Sequence changes in a minibinder against a Nocardia PucR family transcriptional regulator

Target, possibly a single domain of the regulator: MIAENMPDTFAATITFAACDQLPTAVTHADELLEIVLRLGLRPGLYRFQDLALEYQLTRPGPARDRLAAEIAQLNSRSKLRETLRSYIASNGSRGCTARSLKVHPNTVDYRLSQITRLTGSNPVHPEGMWRLRSALLVHTFLETRPVAGADSVGYHDSTGRG

Starting binder, 92 residues: PSLWAIVTISDGGGTIRHAGELNPEALKKQLAAVRPAVVKALRAESAKDGKLSEAEIERAADRFIALLQKAVDDYDKLDADFFANQGLLLDD

A model of the two together, with the target as the first chain:
Amino acid sequence: MIAENMPDTFAATITFAACDQLPTAVTHADELLEIVLRLGLRPGLYRFQDLALEYQLTRPGPARDRLAAEIAQLNSRSKLRETLRSYIASNGSRGCTARSLKVHPNTVDYRLSQITRLTGSNPVHPEGMWRLRSALLVHTFLETRPVAGADSVGYHDSTGRG
Amino acid sequence: PSLWAIVTISDGGGTIRHAGELNPEALKKQLAAVRPAVVKALRAESAKDGKLSEAEIERAADRFIALLQKAVDDYDKLDADFFANQGLLLDD
């Protein structure tokens, strides 16, 4: 997707359903759009399969609450959160993280060890990285406010049934 | 039962929904209705920061409609493969 040809806030979703499942499909389309906007994903058109993981992770319930809780100890530790985000964005590159944050690599090592101590997950290991990436996703979703005015301004309903 | 596509669009100030059957005539009508909404959303954003010319807006709208057509085409292919594997569902 070439972002320079679309507004930063332009996002769309498409879902498909039989006519007797349309209310459910509309709900899913709205939920997917909310996910795109709250996570700040790239402008574009999203299908359900594009966001299946994000959808599952953001469903209300004890699993979402648990993931949010795992990262919550970083809420007052902005430097650790920033370091974790950069480490994830650098695909686990200590060097890229250090350059991005303008700190020495030893500082990154120290902060990653503190993240491990506070969260119980070690981002240096694949399992810990997956867990922390998921927890951070949920945290970002919950920290952003739901989009106001989710209802259509220019609603169109094509009723080919009659 | 007829199959429908629901397209939901954010333009930064609100949400627009379009629903239409996947039959060729209804899909043509749905895409025709969606395109002006896309152009309006792109024009509104361009007015805020002036990044897009009218020609760029038209090209972006055309690309978006092509993405919608592709999403429908891809769904039809998967739907046909799925129902063929179920056998029973395609004949009802």
């Amino acid at each position: 997707m070439i972002a320079e040809n679309m507004p930063d806030t332009f996002a769309a979703t498409i879902t498909f359903a039989a006519c007797d499942q349309l209310p459910t499909a509309v709900t899913h389309a709205d939920e997917l759009l909310e996910i795109v906007l709250r996570l700040g994903l790239r402008p574009g058109l999203y299908r359900f399969q594009d966001l299946a993981l994000e959808y599952q992770l953001t469903r209300p319930g004890p699993a979402r609450d648990r993931l949010a809780a795992e990262i919550a100890q970083l809420n007052s530790r902005s430097k650790l959160r920033e370091t974790l985000r950069s480490y994830i964005a650098s695909n686990g590159s200590r060097g890229c993280t250090a350059r991005s944050l303008k700190v020495h690599p030893n500082t990154v090592d120290y902060r990653l060890s503190q993240i491990t101590r506070l969260t119980g997950s070690n981002p240096v290991h694949p399992e810990g990285m997956w867990r922390l990436r998921s927890a951070l996703l949920v945290h970002t979703f919950l920290e952003t406010r739901p989009v106001a005015g989710a209802d259509s301004v220019g609603y169109h309903d094509s009723t080919g049934r009659g | 039962p007829s199959l429908w596509a629901i397209v939901t669009i954010s333009d930064g100030g609100g949400t627009i929904r379009h629903a239409g059957e996947l039959n060729p005539e209804a899909l043509k009508k749905q895409l025709a209705a969606v395109r002006p909404a896309v152009v309006k959303a792109l024009r509104a954003e361009s007015a805020k920061d002036g990044k897009l010319s009218e020609a760029e807006i038209e090209r972006a709208a055309d690309r978006f409609i092509a993405l919608l057509q592709k999403a429908v085409d891809d769904y039809d292919k998967l739907d046909a493969d799925f129902f063929a594997n179920q056998g029973l569902l395609l004949d009802d």

The binder's first strand pairs with the target strand running from Ala11 to Ala18. On one face, binder side chains meet a target helix carrying Leu22, Val26, Asp30 and Leu33. On the other, the binder's helices cover target Phe10, Ile14, Phe16 and Leu45 and reach the target's N-terminal loop. All structures and outcomes here are computed, not measured.

1. L52Y+R63I. Binder Leu52, in a loop, rests against target Asn5, which Arg63 in the second helix only grazes. The pair is predicted to bind worse than the starting sequence. Tyr52 lies against target Pro7 instead, while Ile63 remains marginal. Either the shifted loop contact or the lost charge could be responsible.

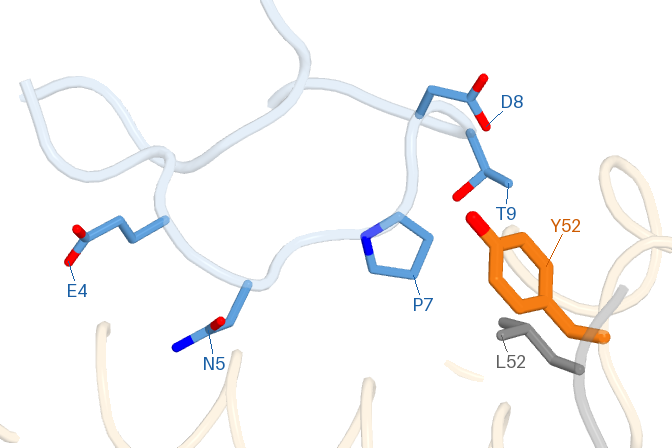
L52Y beside target Asn5 and Pro7, with the old side chain gray, the new one orange and target residues blue. Only one of the repeated predictions is pictured each time, with dashes for its possible hydrogen bonds; a bond that most other predictions lack is treated as absent in the text.

2. T8N. Binder Thr8, in the first strand, pairs with the backbone of target Thr13 and touches target Leu33. The change is expected to enhance affinity and enters the parent sequence. Asn8 keeps the pairing, contacts target Ala29, and hydrogen bonds to that residue's backbone and to target Asp30. Its longer amide side chain probably helps tie the strand to the target helix.

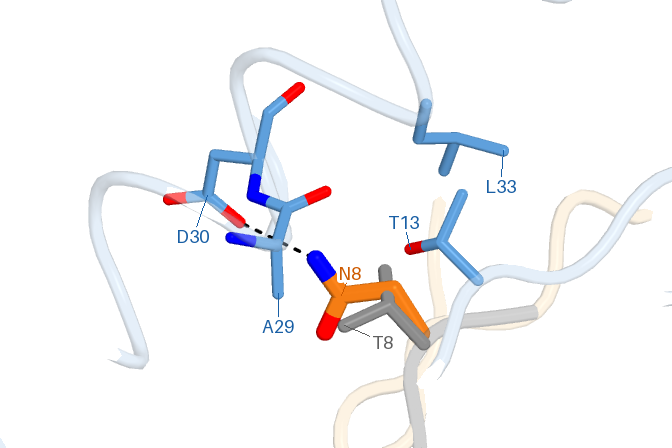
T8N with target Thr13, Ala29, Asp30 and Leu33.

3. D79E. Binder Asp79, in the second helix, has no stable contact with the target. The variant is inferior to the parent sequence by the score. Glu79 makes none either, so the contacts do not explain the result.

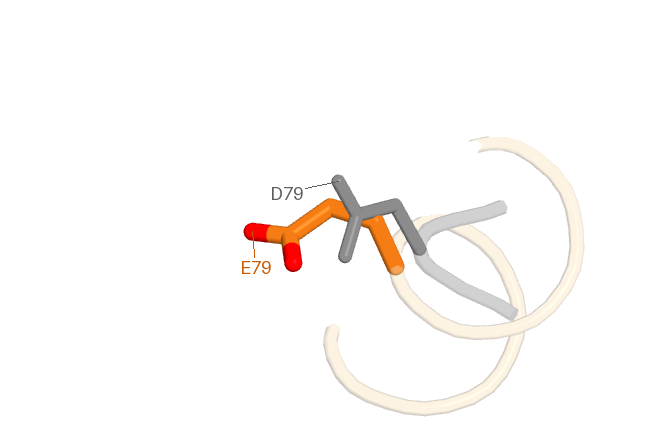
D79E, with no target residue near enough to draw.

4. H18T+V72Y. Binder His18, in the second strand, has no consistent target partner, while Val72 in the second helix touches target Phe16. This step is expected to reduce affinity. Thr18 stays unengaged, and Tyr72 reaches target Ile14 as well as Phe16. The ring may crowd a space suited to valine, though its effect is not isolated.

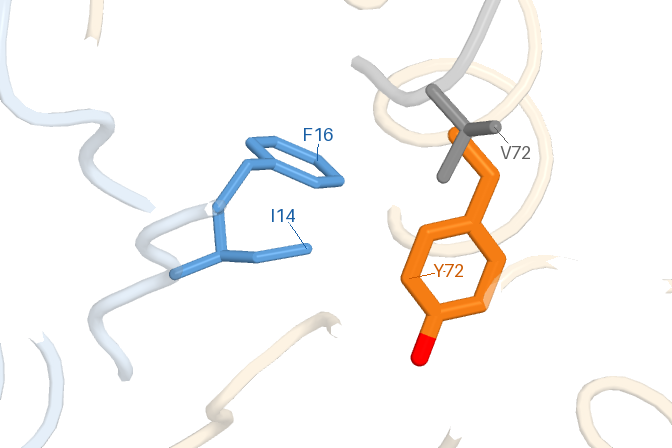
V72Y with target Ile14 and Phe16.

5. R17Y+V72F. Binder Arg17, in the second strand, lies against target Val26 and forms salt bridges with target Asp30 and Asp151; binder Val72 touches target Phe16. The variant is predicted to bind much worse. Tyr17 loses both salt bridges and only brushes the target, while Phe72 contacts target Ile14 and Phe16. Lost charge pairing and another bulky ring at position 72 may both contribute.

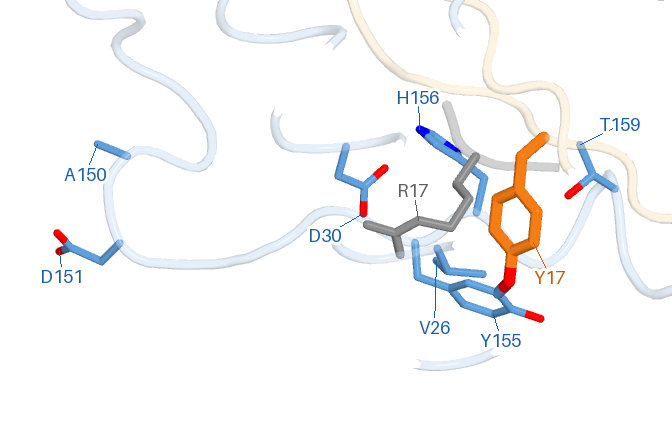
R17Y with target Val26, Asp30, Asp151, Tyr155 and His156.

6. L22M+E45R. Binder loop residue Leu22 touches target Phe16, and Glu45 in the first helix meets target Pro7 and hydrogen bonds to target Thr9. By the score, the pair is far inferior. Both replacements keep their packing partners, but the hydrogen bond disappears, as do the contacts of binder Phe64 with target Leu45 and binder Val72 with target Phe16. The charge reversal or the more flexible methionine may unsettle nearby packing.

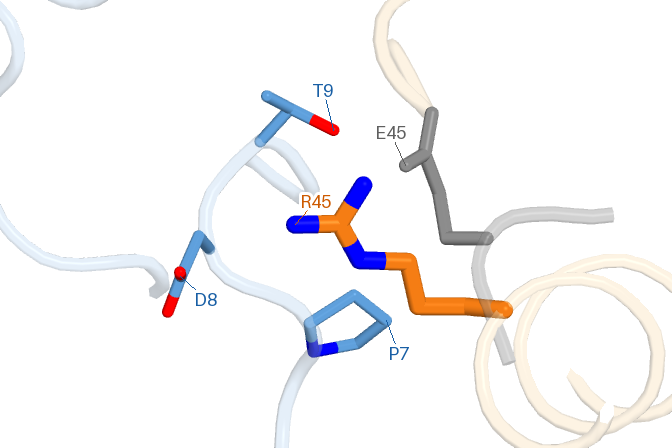
E45R with target Pro7, Asp8 and Thr9.

7. K29A+A41M. In the binder's first helix, Lys29 makes no lasting target contact and Ala41 touches target Phe10. The pair is predicted to bind better and joins the parent sequence. Neither new side chain holds a steady contact, but binder Gly12 gains a backbone hydrogen bond with target Thr9, while a few contacts lapse, including binder Glu45's bond to that residue. Extended backbone pairing may explain the gain, which cannot be assigned to either change alone.

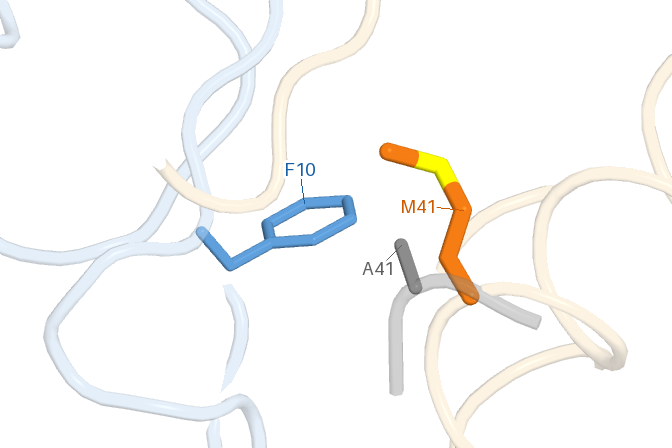
A41M with target Phe10.

8. Y75P+D79E. In the binder's second helix, Tyr75 lies against target Phe16 and Asp79 has no regular partner. A large reduction in affinity is expected. Pro75 still meets target Phe16 and makes a backbone hydrogen bond to target Arg47, which Glu79 grazes. However, the binder shifts and loses its backbone bonds to target Thr9. Proline probably distorts the helix, and D79E is already unfavorable alone in step 3.

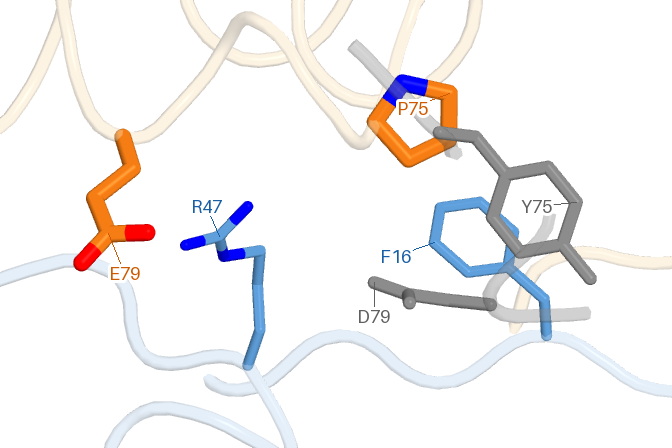
Y75P+D79E with target Phe16 and Arg47.

9. L67D+A80I. Binder Leu67 contacts target Met1 and Ala3, while Ala80, further along the second helix, has no settled contact. The variant is predicted to bind worse. Asp67 only skims target Leu45, and Ile80 reaches target Phe16. Replacing nonpolar packing with a carboxylate plausibly costs more than the added contacts return.

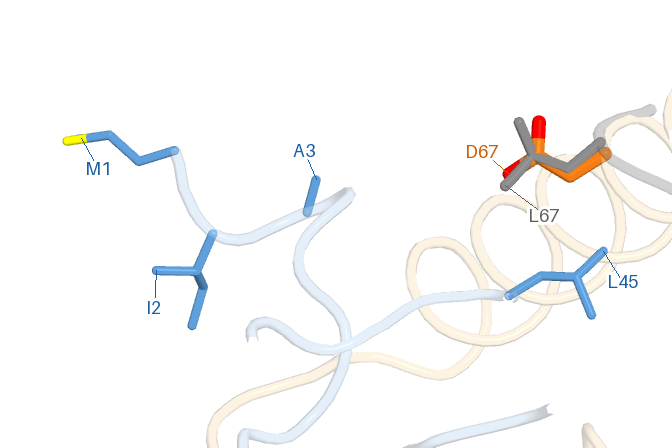
L67D with target Met1, Ile2, Ala3 and Leu45.

10. A71I. Binder Ala71, in the second helix, sits against target Ile14. This change is far inferior by the score. Ile71 touches target Ile14, Phe16, Leu45 and Arg47, but binder Ala5, Gly12 and Leu42 lose contacts with target Ile14, Thr9 and Met6, respectively. The branched side chain likely acts as a wedge, gaining neighbors at the expense of the surrounding fit.

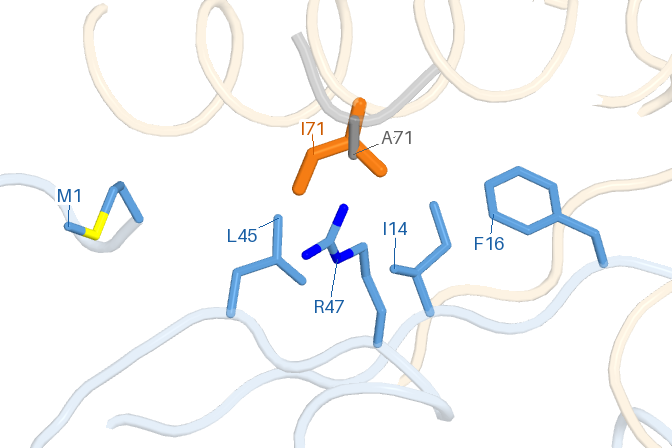
A71I with target Ile14, Phe16, Leu45 and Arg47.

11. G20A+K70D. Binder Gly20, in the second strand, has no persistent contact, and Lys70 in the second helix rests on target Met1. Predicted binding is much worse. Neither new residue engages the target, and binder Leu67 also loses target Met1. Aspartate may be too short and polar to hold the target's N-terminus, or the strand may need glycine's flexibility.

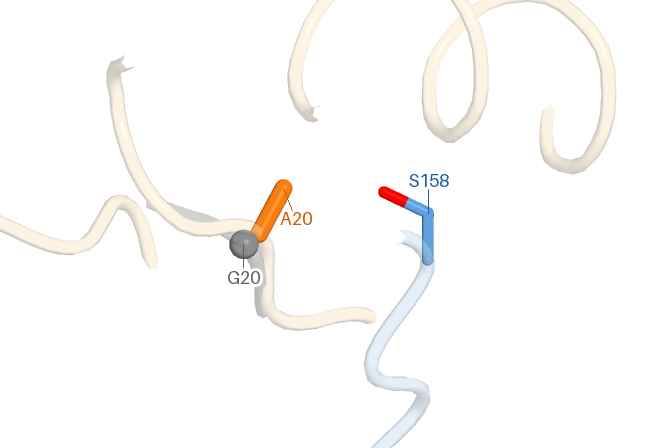
G20A with target Ser158.

12. N8L+R17H. Binder Asn8 hydrogen bonds to target Ala29 and Asp30, while binder Arg17 touches target Val26 and forms a salt bridge with Asp30. Predicted binding is about the same, so the parent sequence stays. Leu8 keeps the strand pairing and packs against target Ala29, Asp30 and Leu33, and His17 forms a backbone hydrogen bond with target Tyr155. These contacts may offset the lost polar ones.

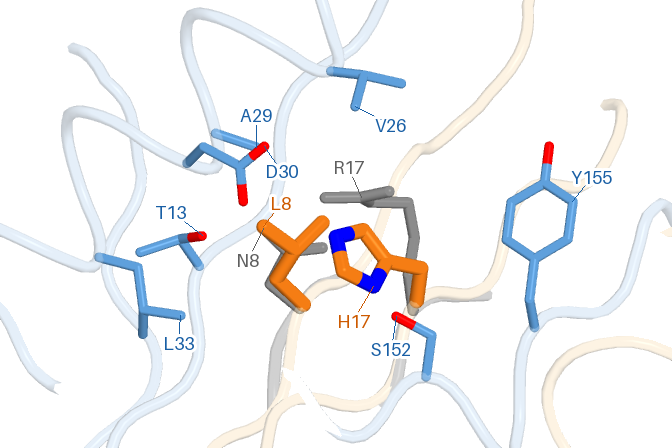
N8L+R17H with target Val26, Ala29, Asp30, Leu33 and Tyr155.

13. S2F+K70W. Binder Ser2, just before the first strand, pairs with the backbone of target Cys19, and binder Lys70 touches target Met1. The variant is far inferior by the score. It cannot be placed reliably on the target, so no contacts can be read to explain the effect of either aromatic residue.

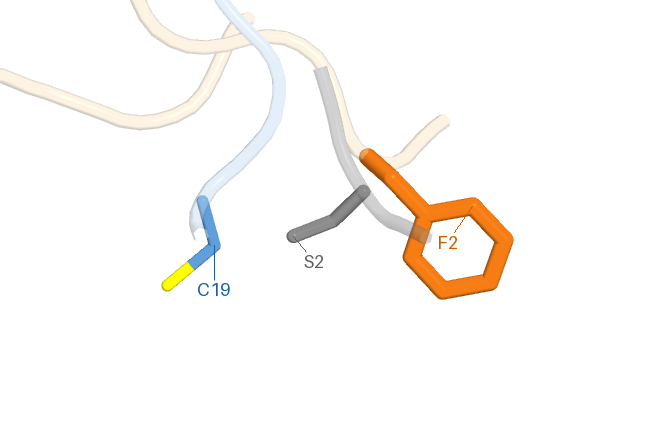
S2F with target Cys19.

14. W4M+V7G. In the binder's first strand, Trp4 pairs with target Ala17 and covers target Cys19 and Leu22, while Val7 touches target Ile14. The changes are expected to reduce affinity sharply. Met4 keeps the same partners, but Gly7 scarcely reaches the target, and binder Ala71 also loses target Ile14. Both replacements offer less nonpolar surface, and glycine probably loosens the strand.

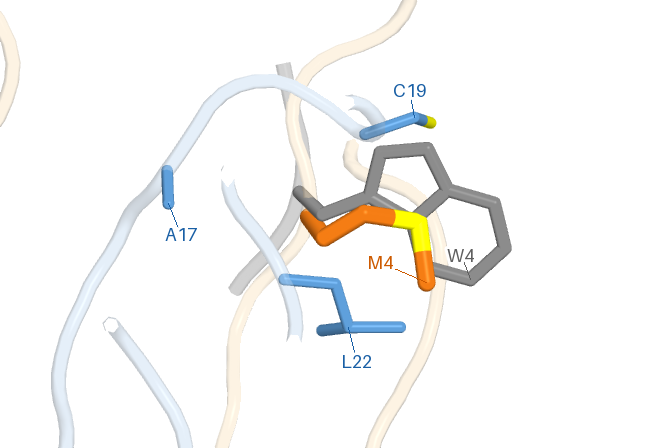
W4M with target Ala17, Cys19 and Leu22.

15. I16T+H18F. In the binder's second strand, Ile16 touches target Tyr155 and His18 has no stable partner. The pair is superior by the score and is kept. Neither new residue contacts the target consistently, although binder Leu3 now meets target Ala18. Threonine and phenylalanine both suit strands, so the benefit may be indirect, but the contacts leave the cause open.

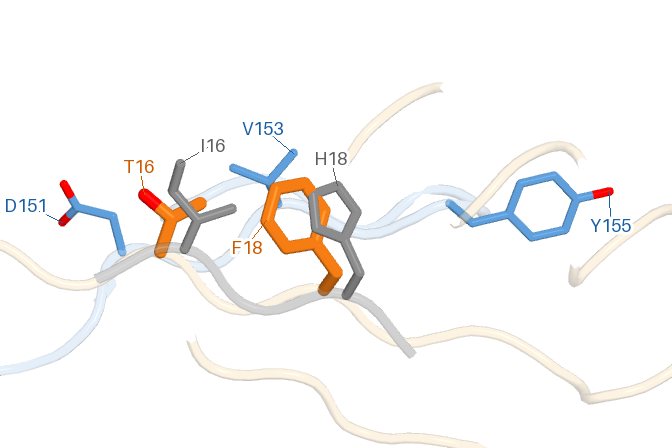
I16T+H18F with target Asp151, Val153 and Tyr155.

The best design carries T8N+I16T+H18F+K29A+A41M and is predicted to bind far better than the start. Its interface is modelled with confidence, and in this model binder Met41 does rest against target Phe10.

Final binder: PSLWAIVNISDGGGTTRFAGELNPEALKAQLAAVRPAVVKMLRAESAKDGKLSEAEIERAADRFIALLQKAVDDYDKLDADFFANQGLLLDD

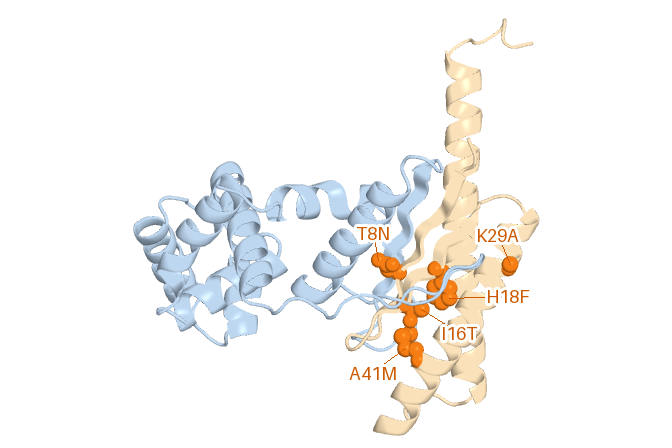
The final complex, with the target pale blue, the binder pale orange and the changed side chains as orange spheres.

The predictions favor a binder strand that pairs with the target backbone through positions 2, 4, 6, 8 and 10, extended by Gly12, with nonpolar Trp4, Ile6, Val7 and Ile9 along it. Facing target Asp30, they favor an amide at binder position 8 alongside Arg17, although leucine and histidine together do about as well. On the opposite face, binder Leu22, Phe64, Val72 and Tyr75 cover the target's hydrophobic strand residues, position 71 suits a small alanine, and Leu67 and Lys70 supply long side chains for the target's N-terminus.

The predictions disfavor added bulk at binder position 71 and glutamate at 79. Less certainly, because the changes come in pairs, they also disfavor aromatics at 2, 17, 70 or 72, aspartate at 67 or 70, arginine at 45, glycine at 7 and proline at 75. Overall, they favor preserving backbone pairing and close hydrophobic fit over simply adding contacts.